# Reshaping a minibinder against FlgB

The target is the flagellar basal body rod protein FlgB from Deferribacterales: MNIFDKTVIKDLSFALKVNSVKNNILANNIANVDTPNYKAKKLEFSEVMKEYFSGGSKLPLMTTNDRHIKGTTDITDPNSFVRLQNNPSLRNDGNDVNLDYEMSEMAKNGIQYSMFSQIIAGKFTGLKSAIQGR

The starting design is a 69-residue minibinder: DPAAEPALRRAYREIVRIARPAFDRVRSRHGDDPSSPPKAIRVLITAGMAIDEGEGPDQVRRMLDRLAR

Predicted starting complex, target first:
Amino acid sequence: MNIFDKTVIKDLSFALKVNSVKNNILANNIANVDTPNYKAKKLEFSEVMKEYFSGGSKLPLMTTNDRHIKGTTDITDPNSFVRLQNNPSLRNDGNDVNLDYEMSEMAKNGIQYSMFSQIIAGKFTGLKSAIQGR
Amino acid sequence: DPAAEPALRRAYREIVRIARPAFDRVRSRHGDDPSSPPKAIRVLITAGMAIDEGEGPDQVRRMLDRLAR
């Protein structure tokens, strides 16, 4: 496997990890649409990937979650980018989940995942189908 | 019902359909460059962010077509 393929697999595997973490967050928000006082969380795919490609602007001693992107922690763990949505909500039960929003985000996250996973699968399938009988 | 799963499913098929060949073309042209992230990965991630922000399939397609050049 050449250096191009190793780089592709590394970067797309991280993007898929981000998609997976985001999917879990969205699923939890949806599962708690009727849970009193539940506060929806978010993970911004754009924010995580920008930090990842900027050379991992690791600010080793800054650990604030409310700070601008400059206070970002270790980028190898997408969970470090998880934040509360802080939605204004008119619900009487203190829950701020917007189901239509969460389902839309889940569909978009699924499309991203499918795009990235097909490219990774293409790398393995293209080489292996000629040799390994797939 | 062909309209029941409309723009989202079309966007999915279109993006996947053109992303693999475009990426493979960049690999064949630039796969020997060990010192920088591949251009294709940056365009793919940018396309992913555009999907996340709600861009239509035509805009995402144009981003991926630029990748193929």

The site is mostly helical. Binder helix 1 lies against target Ile111, Met115 and Ile119 and reaches Phe4 and Val8. Binder helix 2 meets another hydrophobic patch, formed by target Phe45, Met49, Phe53 and Phe116, along with polar neighbors such as Lys22 and Gln112.

Every structure and binding effect here is a computer prediction, not a measurement. Each variant is compared with the reference, the best design so far, and its swaps are kept only if it comes out ahead.

## 1. F23M and I45R

Q: Binder Phe23 contacts target Phe4, Val8 and Ile119, while binder Ile45 nestles among target Phe45, Met49, Phe53 and Phe116. Should I expect F23M with I45R to boost binding?

A: No, expect a decline. The variant cannot be placed confidently. Putting a charge in an oily patch is probably costly, though losing the aromatic ring may also matter.

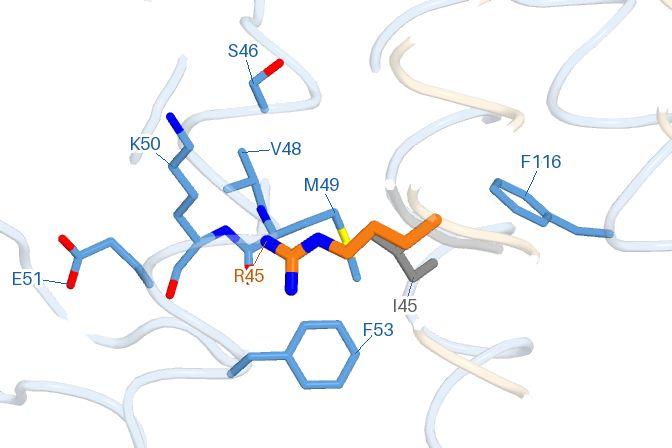
I45R laid onto the reference pose, with the old side chain gray, the new one orange, and target residues including Met49, Phe53 and Phe116 blue. Throughout, dashed lines are the polar contacts of just the one model drawn; the text goes by what most predictions agree on, which may be fewer bonds.

## 2. Y12Q and G48Q

Q: Binder Tyr12 rests on target Ile111, and the backbone of binder Gly48 hydrogen-bonds to target Gln112. Is Y12Q with G48Q better, worse or a tie?

A: Worse, by prediction, with no reliable pose. Glutamine may not fit where glycine lets the helix approach closely, but neither swap is tested alone.

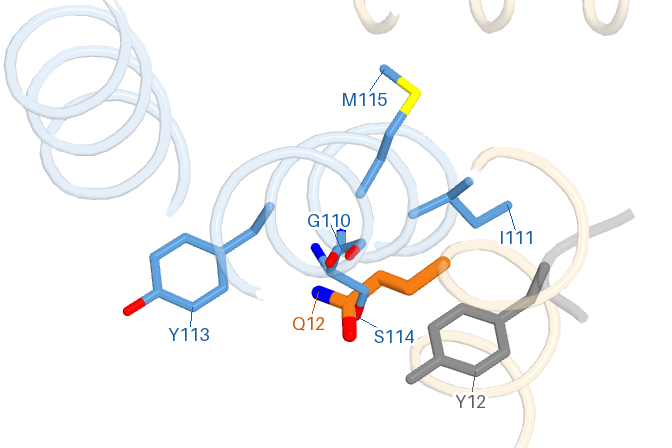
Y12Q laid onto the reference pose near target Ile111, Ser114 and Met115.

## 3. L8I and M49K

Q: Binder Leu8 grazes target Ile111, and binder Met49 lies across target Phe45, Ser46 and Lys50. Do L8I and M49K push affinity up or down?

A: Down, the prediction says, and the binding mode is uncertain. The new lysine could be repelled by target Lys50.

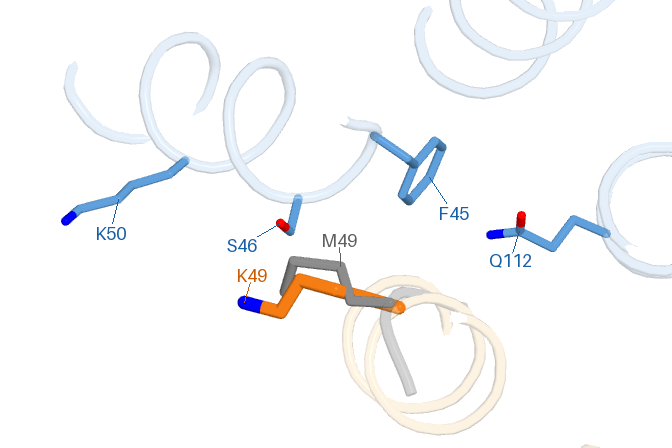
M49K beside target Phe45, Ser46 and Lys50.

## 4. L8Q, D33S and P34E

Q: Binder Leu8 and Pro34 only brush target Ile111 and Ile3, respectively, and binder Asp33 has no lasting partner. Should I expect a boost from L8Q, D33S and P34E?

A: Yes, a boost is predicted, and this becomes the reference. Binder Gln8 grazes target Ser104, while the other two new residues make no steady contact. Binder Asp52 gains hydrogen bonds to target Ser46, although helix 1 loses some packing on target Ser114 and Met115. The benefit may come from the binder settling differently.

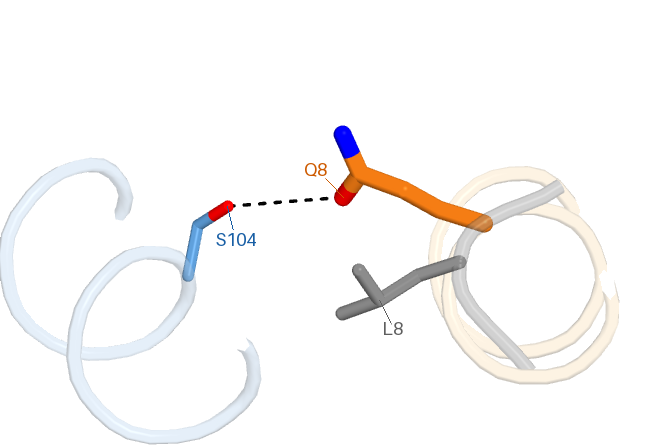
L8Q near target Ser104, with the old binder laid onto the new pose.

## 5. E5S and G48D

Q: Binder Glu5 has no steady contact, and binder Gly48 keeps its backbone bond to target Gln112. How would you tag E5S with G48D: better, worse or tie?

A: Far worse in the prediction, with no dependable pose. Both replacements of Gly48 accompany a decline, suggesting little room for a larger polar group there.

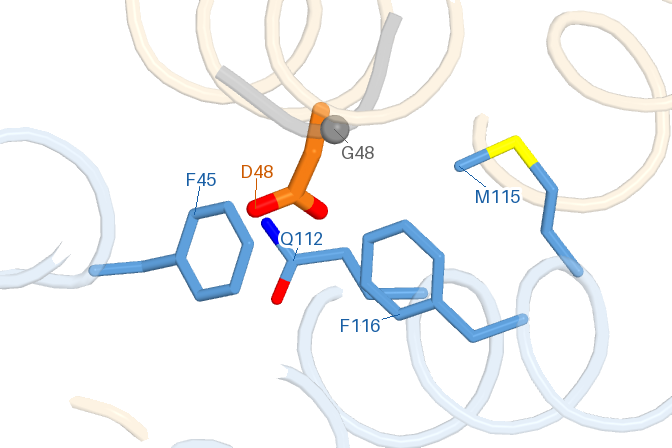
G48D laid onto the reference pose among target Phe45, Gln112, Met115 and Phe116.

## 6. S36M, I41W and L44Y

Q: Binder Ser36 touches target Phe4; binder Ile41 meets target Val8, Asp11, Leu12 and Phe53; binder Leu44 meets target Leu12 and Ile119. Which way do S36M, I41W and L44Y move affinity?

A: Down, as computed. No clear pose emerges, perhaps because three larger side chains overfill an already packed surface.

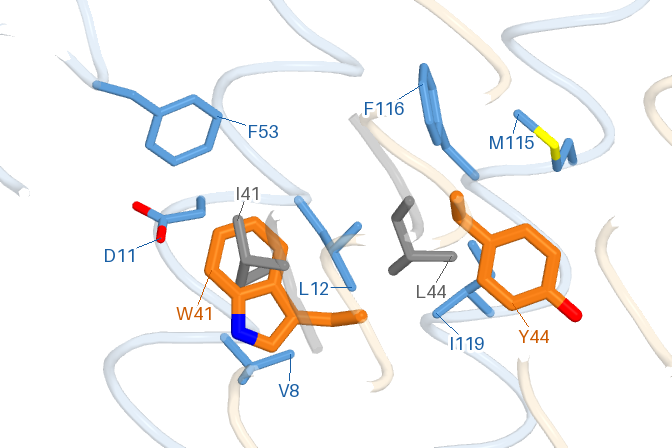
I41W and L44Y among target Val8, Leu12, Phe53 and Ile119.

## 7. P37A and E53N

Q: Binder Pro37 sits against target Phe4 and Thr7, and binder Glu53 hydrogen-bonds to target Ser46. Should I expect P37A with E53N to strengthen binding?

A: Yes, a large boost is predicted, and both swaps are kept. Binder Ala37 retains proline's partners, binder Asn53 just reaches target Ser46, and binder Asp32 now leans on target Phe4. Alanine may suit helix 2 better, or shedding a negative charge may help.

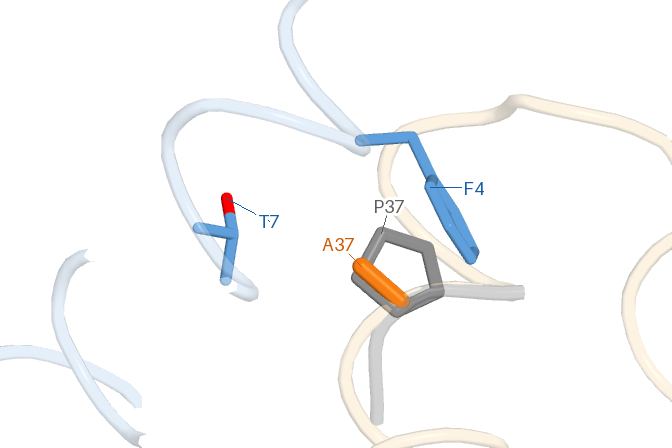
P37A against target Phe4 and Thr7.

## 8. Y12F

Q: Binder Tyr12 now lies against target Lys108 and Ile111. Is Y12F better, worse or a tie?

A: Far worse, by prediction. Binder Phe12 keeps only target Ile111. Binder Asp52 loses its packing on target Phe45 and a hydrogen bond to target Ser46, while binder Ile45 picks up that phenylalanine. These shifts do not clearly explain why removing a hydroxyl costs so much.

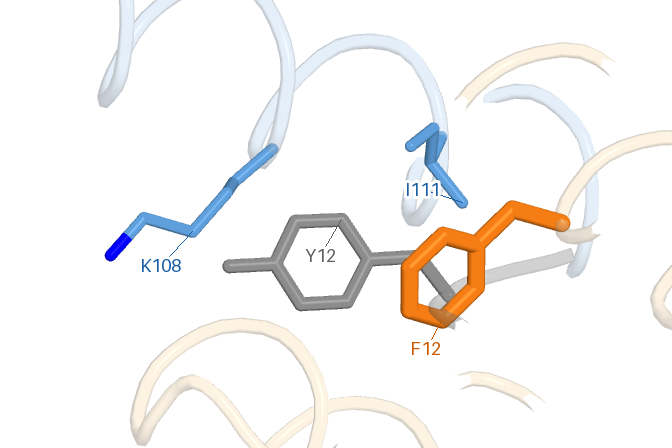
Y12F beside target Lys108 and Ile111.

## 9. P2N and M49Y

Q: Binder Pro2 has no regular partner, while binder Met49 covers target Phe45, Ser46 and Lys50. Do P2N and M49Y send affinity up or down?

A: Sharply down in the prediction, without a trustworthy pose. A rigid ring may fit this surface less well than flexible methionine.

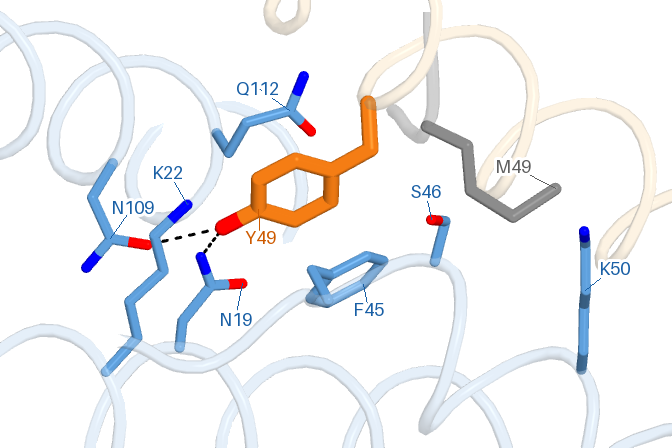
M49Y near target Lys22, Phe45, Ser46 and Lys50.

## 10. A3D

Q: Binder Ala3 sits in the opening loop without a steady target contact. Should I expect A3D to boost binding?

A: No, expect a steep decline. The binder's placement becomes uncertain, and the known contacts offer no explanation.

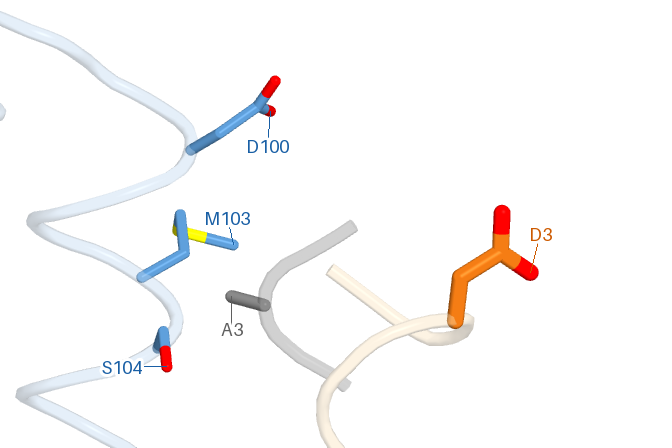
A3D laid onto the reference pose near target Asp100, Met103 and Ser104.

## 11. D32E and I51V

Q: Binder Asp32 hydrogen-bonds to target Asn2 and touches target Phe4; binder Ile51 presses on target Lys108 and Gln112. Which tag fits D32E with I51V: better, worse or tie?

A: Far worse, as modelled. Both positions keep their partners, but binder Glu32 lies near target Asp5, and binder Arg20 near target Lys128. Binder Met49 and Asp52 also lose contacts. Like-charge repulsion and looser packing could both contribute.

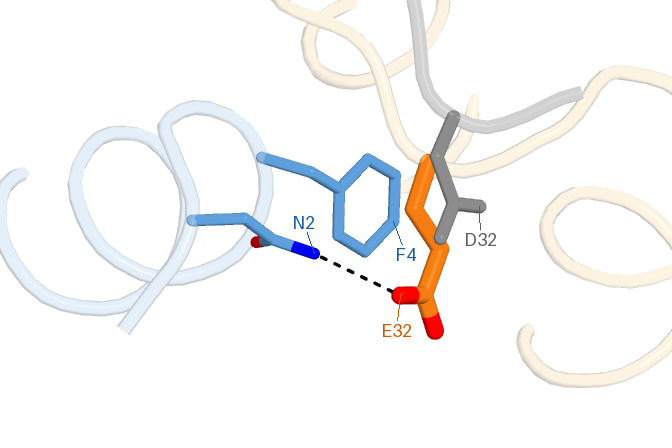
D32E beside target Asn2 and Phe4.

## 12. Y12A

Q: Binder Tyr12 still contacts target Lys108 and Ile111. In your view, does Y12A push affinity up or down?

A: Up, by prediction, making this the reference. Binder Ala12 still reaches target Ile111, so the ring is dispensable. Binder Asp52 loses a hydrogen bond to target Ser46, as it does with Y12F, so that loss cannot explain their opposite outcomes. Alanine's preference for helices may help.

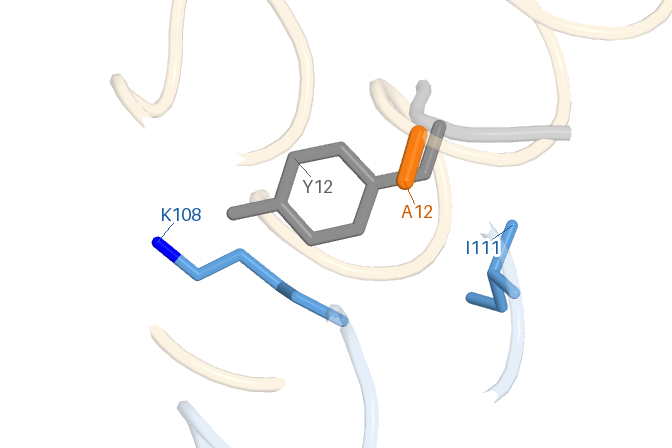
Y12A beside target Lys108 and Ile111.

## 13. A12M and F23M

Q: Binder Ala12 touches target Ile111, and binder Phe23 bridges target Phe4, Val8 and Ile119. Should I expect a boost from A12M with F23M?

A: No, expect a large decline. Binder Met12 adds target Lys108, but binder Met23 only skims target Ile119 and Lys123. Both variants carrying F23M fall behind, which points to the lost aromatic bridge without isolating it.

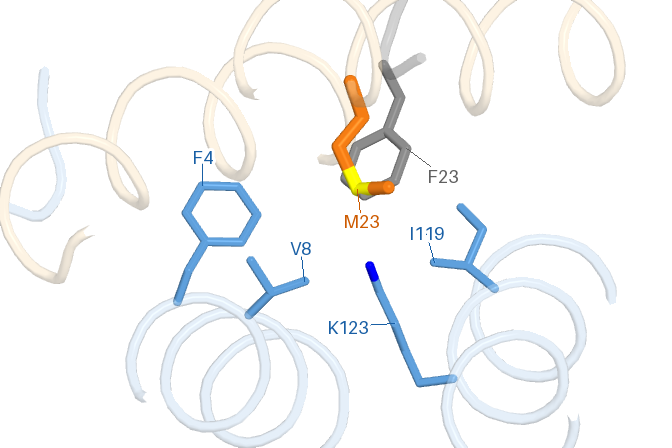
F23M among target Phe4, Val8, Ile119 and Lys123.

## 14. R9P and A37L

Q: Binder Arg9 brushes target Ala107 and Ile111, and binder Ala37 fits against target Phe4 and Thr7. Is R9P with A37L better, worse or a tie?

A: Far worse, as computed. Binder Pro9 contacts target Ala107, and binder Leu37 switches to target Val8. Binder Phe23 loses that valine, and binder Arg27 loses its salt bridge to target Asp5. Leucine may crowd its neighbors, while proline may distort helix 1.

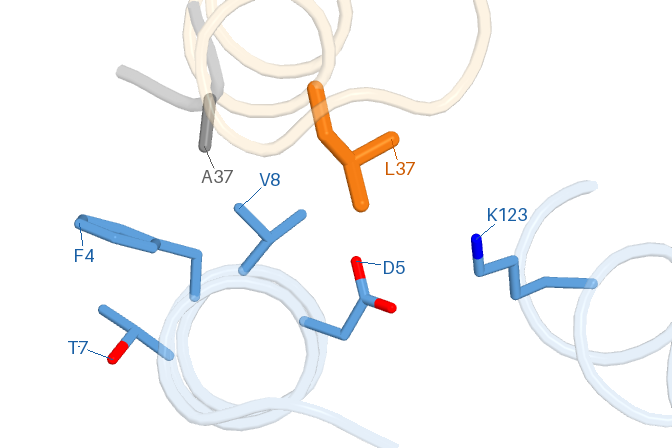
A37L near target Phe4, Asp5, Thr7 and Val8.

## 15. V16S, G31M and D32I

Q: Binder Val16 rests on target Met115, binder Gly31 grazes target Phe4, and binder Asp32 engages target Asn2 and Phe4. Do V16S, G31M and D32I raise or lower affinity?

A: They lower predicted affinity a great deal. Binder Ser16 scarcely reaches target Ile111 and Met115, and neither loop position holds a steady contact. Losing both hydrophobic packing and the loop's hydrogen bond is a plausible cause.

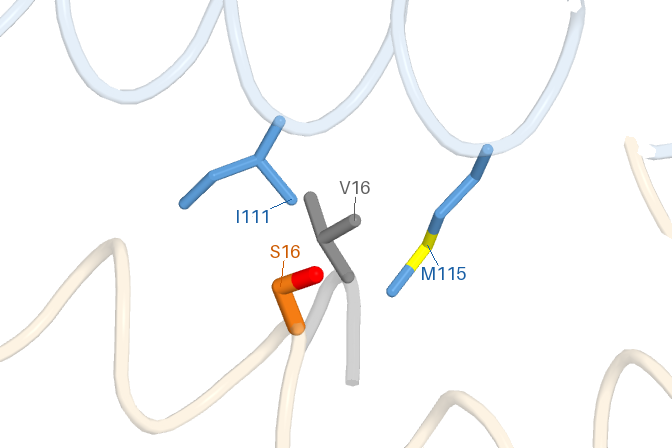
V16S near target Ile111 and Met115, with the old binder laid onto the new pose.

## 16. R13M and M49W

Q: Binder Arg13 lightly touches target Ile111, and binder Met49 spans target Phe45, Ser46 and Lys50. Should I expect R13M with M49W to improve binding?

A: No, expect a marked decline. Binder Met13 settles on target Ile111, and binder Asp1 gains a backbone hydrogen bond to target Asp100, but binder Trp49 misses target Lys50. Like tyrosine, tryptophan may be the wrong shape here.

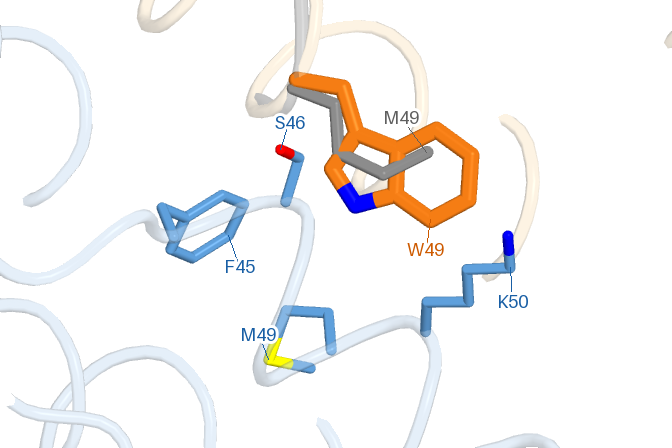
M49W beside target Phe45, Ser46, Met49 and Lys50.

## 17. E5K and A47Y

Q: Binder Glu5 lacks a steady partner, and binder Ala47 sits against target Met115. How would you tag E5K with A47Y: better, worse or tie?

A: Far worse, by prediction, with no convincing pose. Tyrosine may be too bulky for alanine's space.

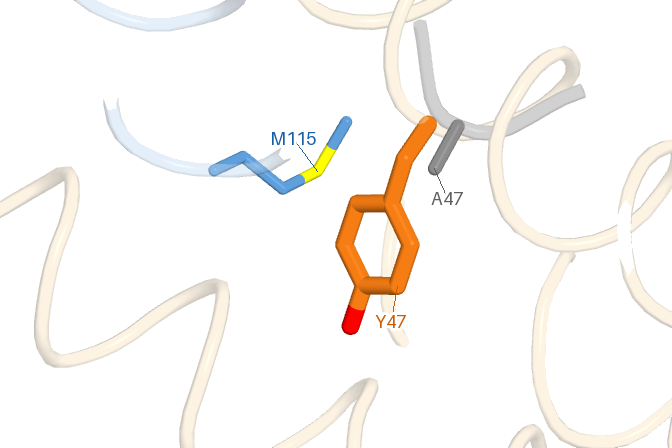
A47Y against target Met115.

## 18. E5W and A47F

Q: With binder Glu5 still unengaged and binder Ala47 on target Met115, do E5W and A47F push affinity up or down?

A: Far down, as modelled. Yet binder Trp5 reaches target Ser104, and binder Phe47 and Ile51 both contact target Met115. The added contacts do not explain the drop, though a ring at position 47 is again a suspect.

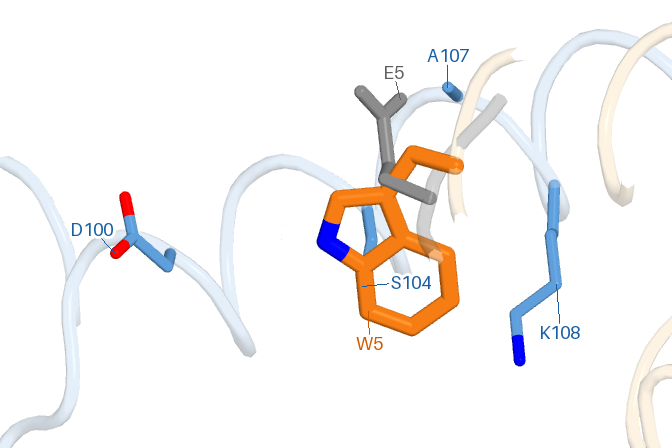
E5W near target Asp100, Ser104, Ala107 and Lys108.

## 19. R9I and V16R

Q: Binder Arg9 skims target Ala107 and Ile111, and binder Val16 contacts target Met115. Should I expect R9I with V16R to boost binding?

A: Yes, a boost is predicted, and both swaps are kept. Binder Ile9 rests on target Ala107. Binder Arg16 lies along target Ile111 and Met115 and hydrogen-bonds to target Ser114, while binder Ala19 and Ile51 also gain that methionine. Arginine's long stem and polar tip seem suited to this mixed surface, though isoleucine may share the credit.

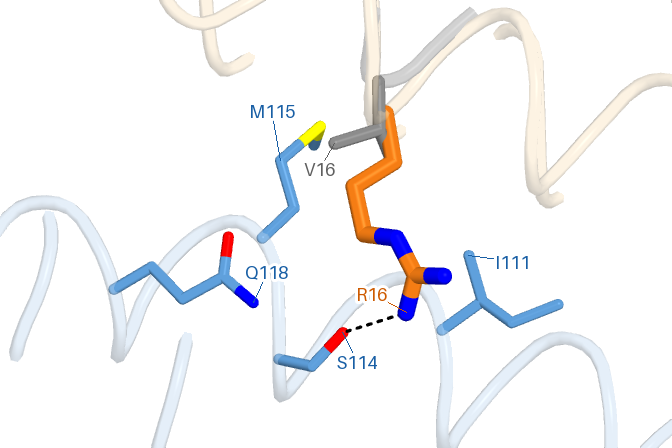
V16R among target Ile111, Ser114, Met115 and Gln118.

## What FlgB wants from a binder

The best design is variant 19, which carries L8Q, R9I, Y12A, V16R, D33S, P34E, P37A and E53N. It has a confidently modelled interface and is predicted to bind far better than the start.

Its sequence is: DPAAEPAQIRAAREIRRIARPAFDRVRSRHGDSESSAPKAIRVLITAGMAIDNGEGPDQVRRMLDRLAR

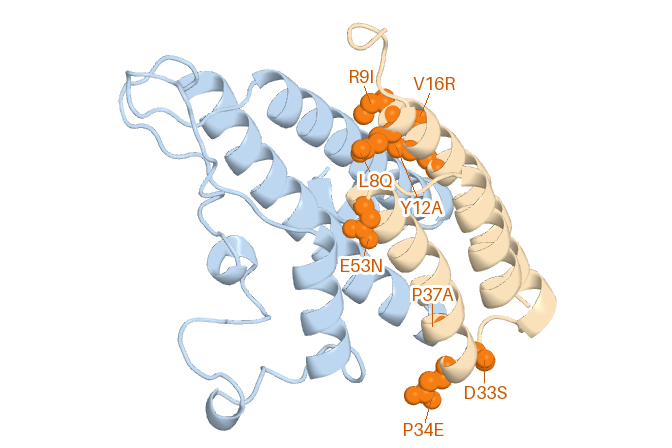
The final complex, with the target pale blue, the binder pale orange, and side chains that differ from the start as orange spheres.

The predictions favor a hydrophobic core of well-matched shapes. On the binder, that means aromatic Phe23, aliphatic Ile41, Leu44, Ile45 and Ile51, and flexible Met49. They also favor small residues at binder Ala12, Ala37, Ala47 and Gly48, facing target Ile111, Phe4, Met115 and Gln112, respectively. Of these positions, only 12 is tested alone.

Around that core, the favored design pairs polar groups. Binder Gln8, Arg16, Asp32 and Asn53 hydrogen-bond to target Lys108, Ser114, Asn2 and Ser46, respectively, while binder Arg27 and Asp52 form salt bridges with target Asp5 and Lys22.

The predictions disfavor variants with charges at binder positions 45, 48 or 49, bulky rings at 41, 44, 47 or 49, or methionine at 23. Even modest swaps such as Y12F and A3D carry a large computed cost. Overall, this target appears to favor a snug fit with polar partners at its edges over added bulk in its center.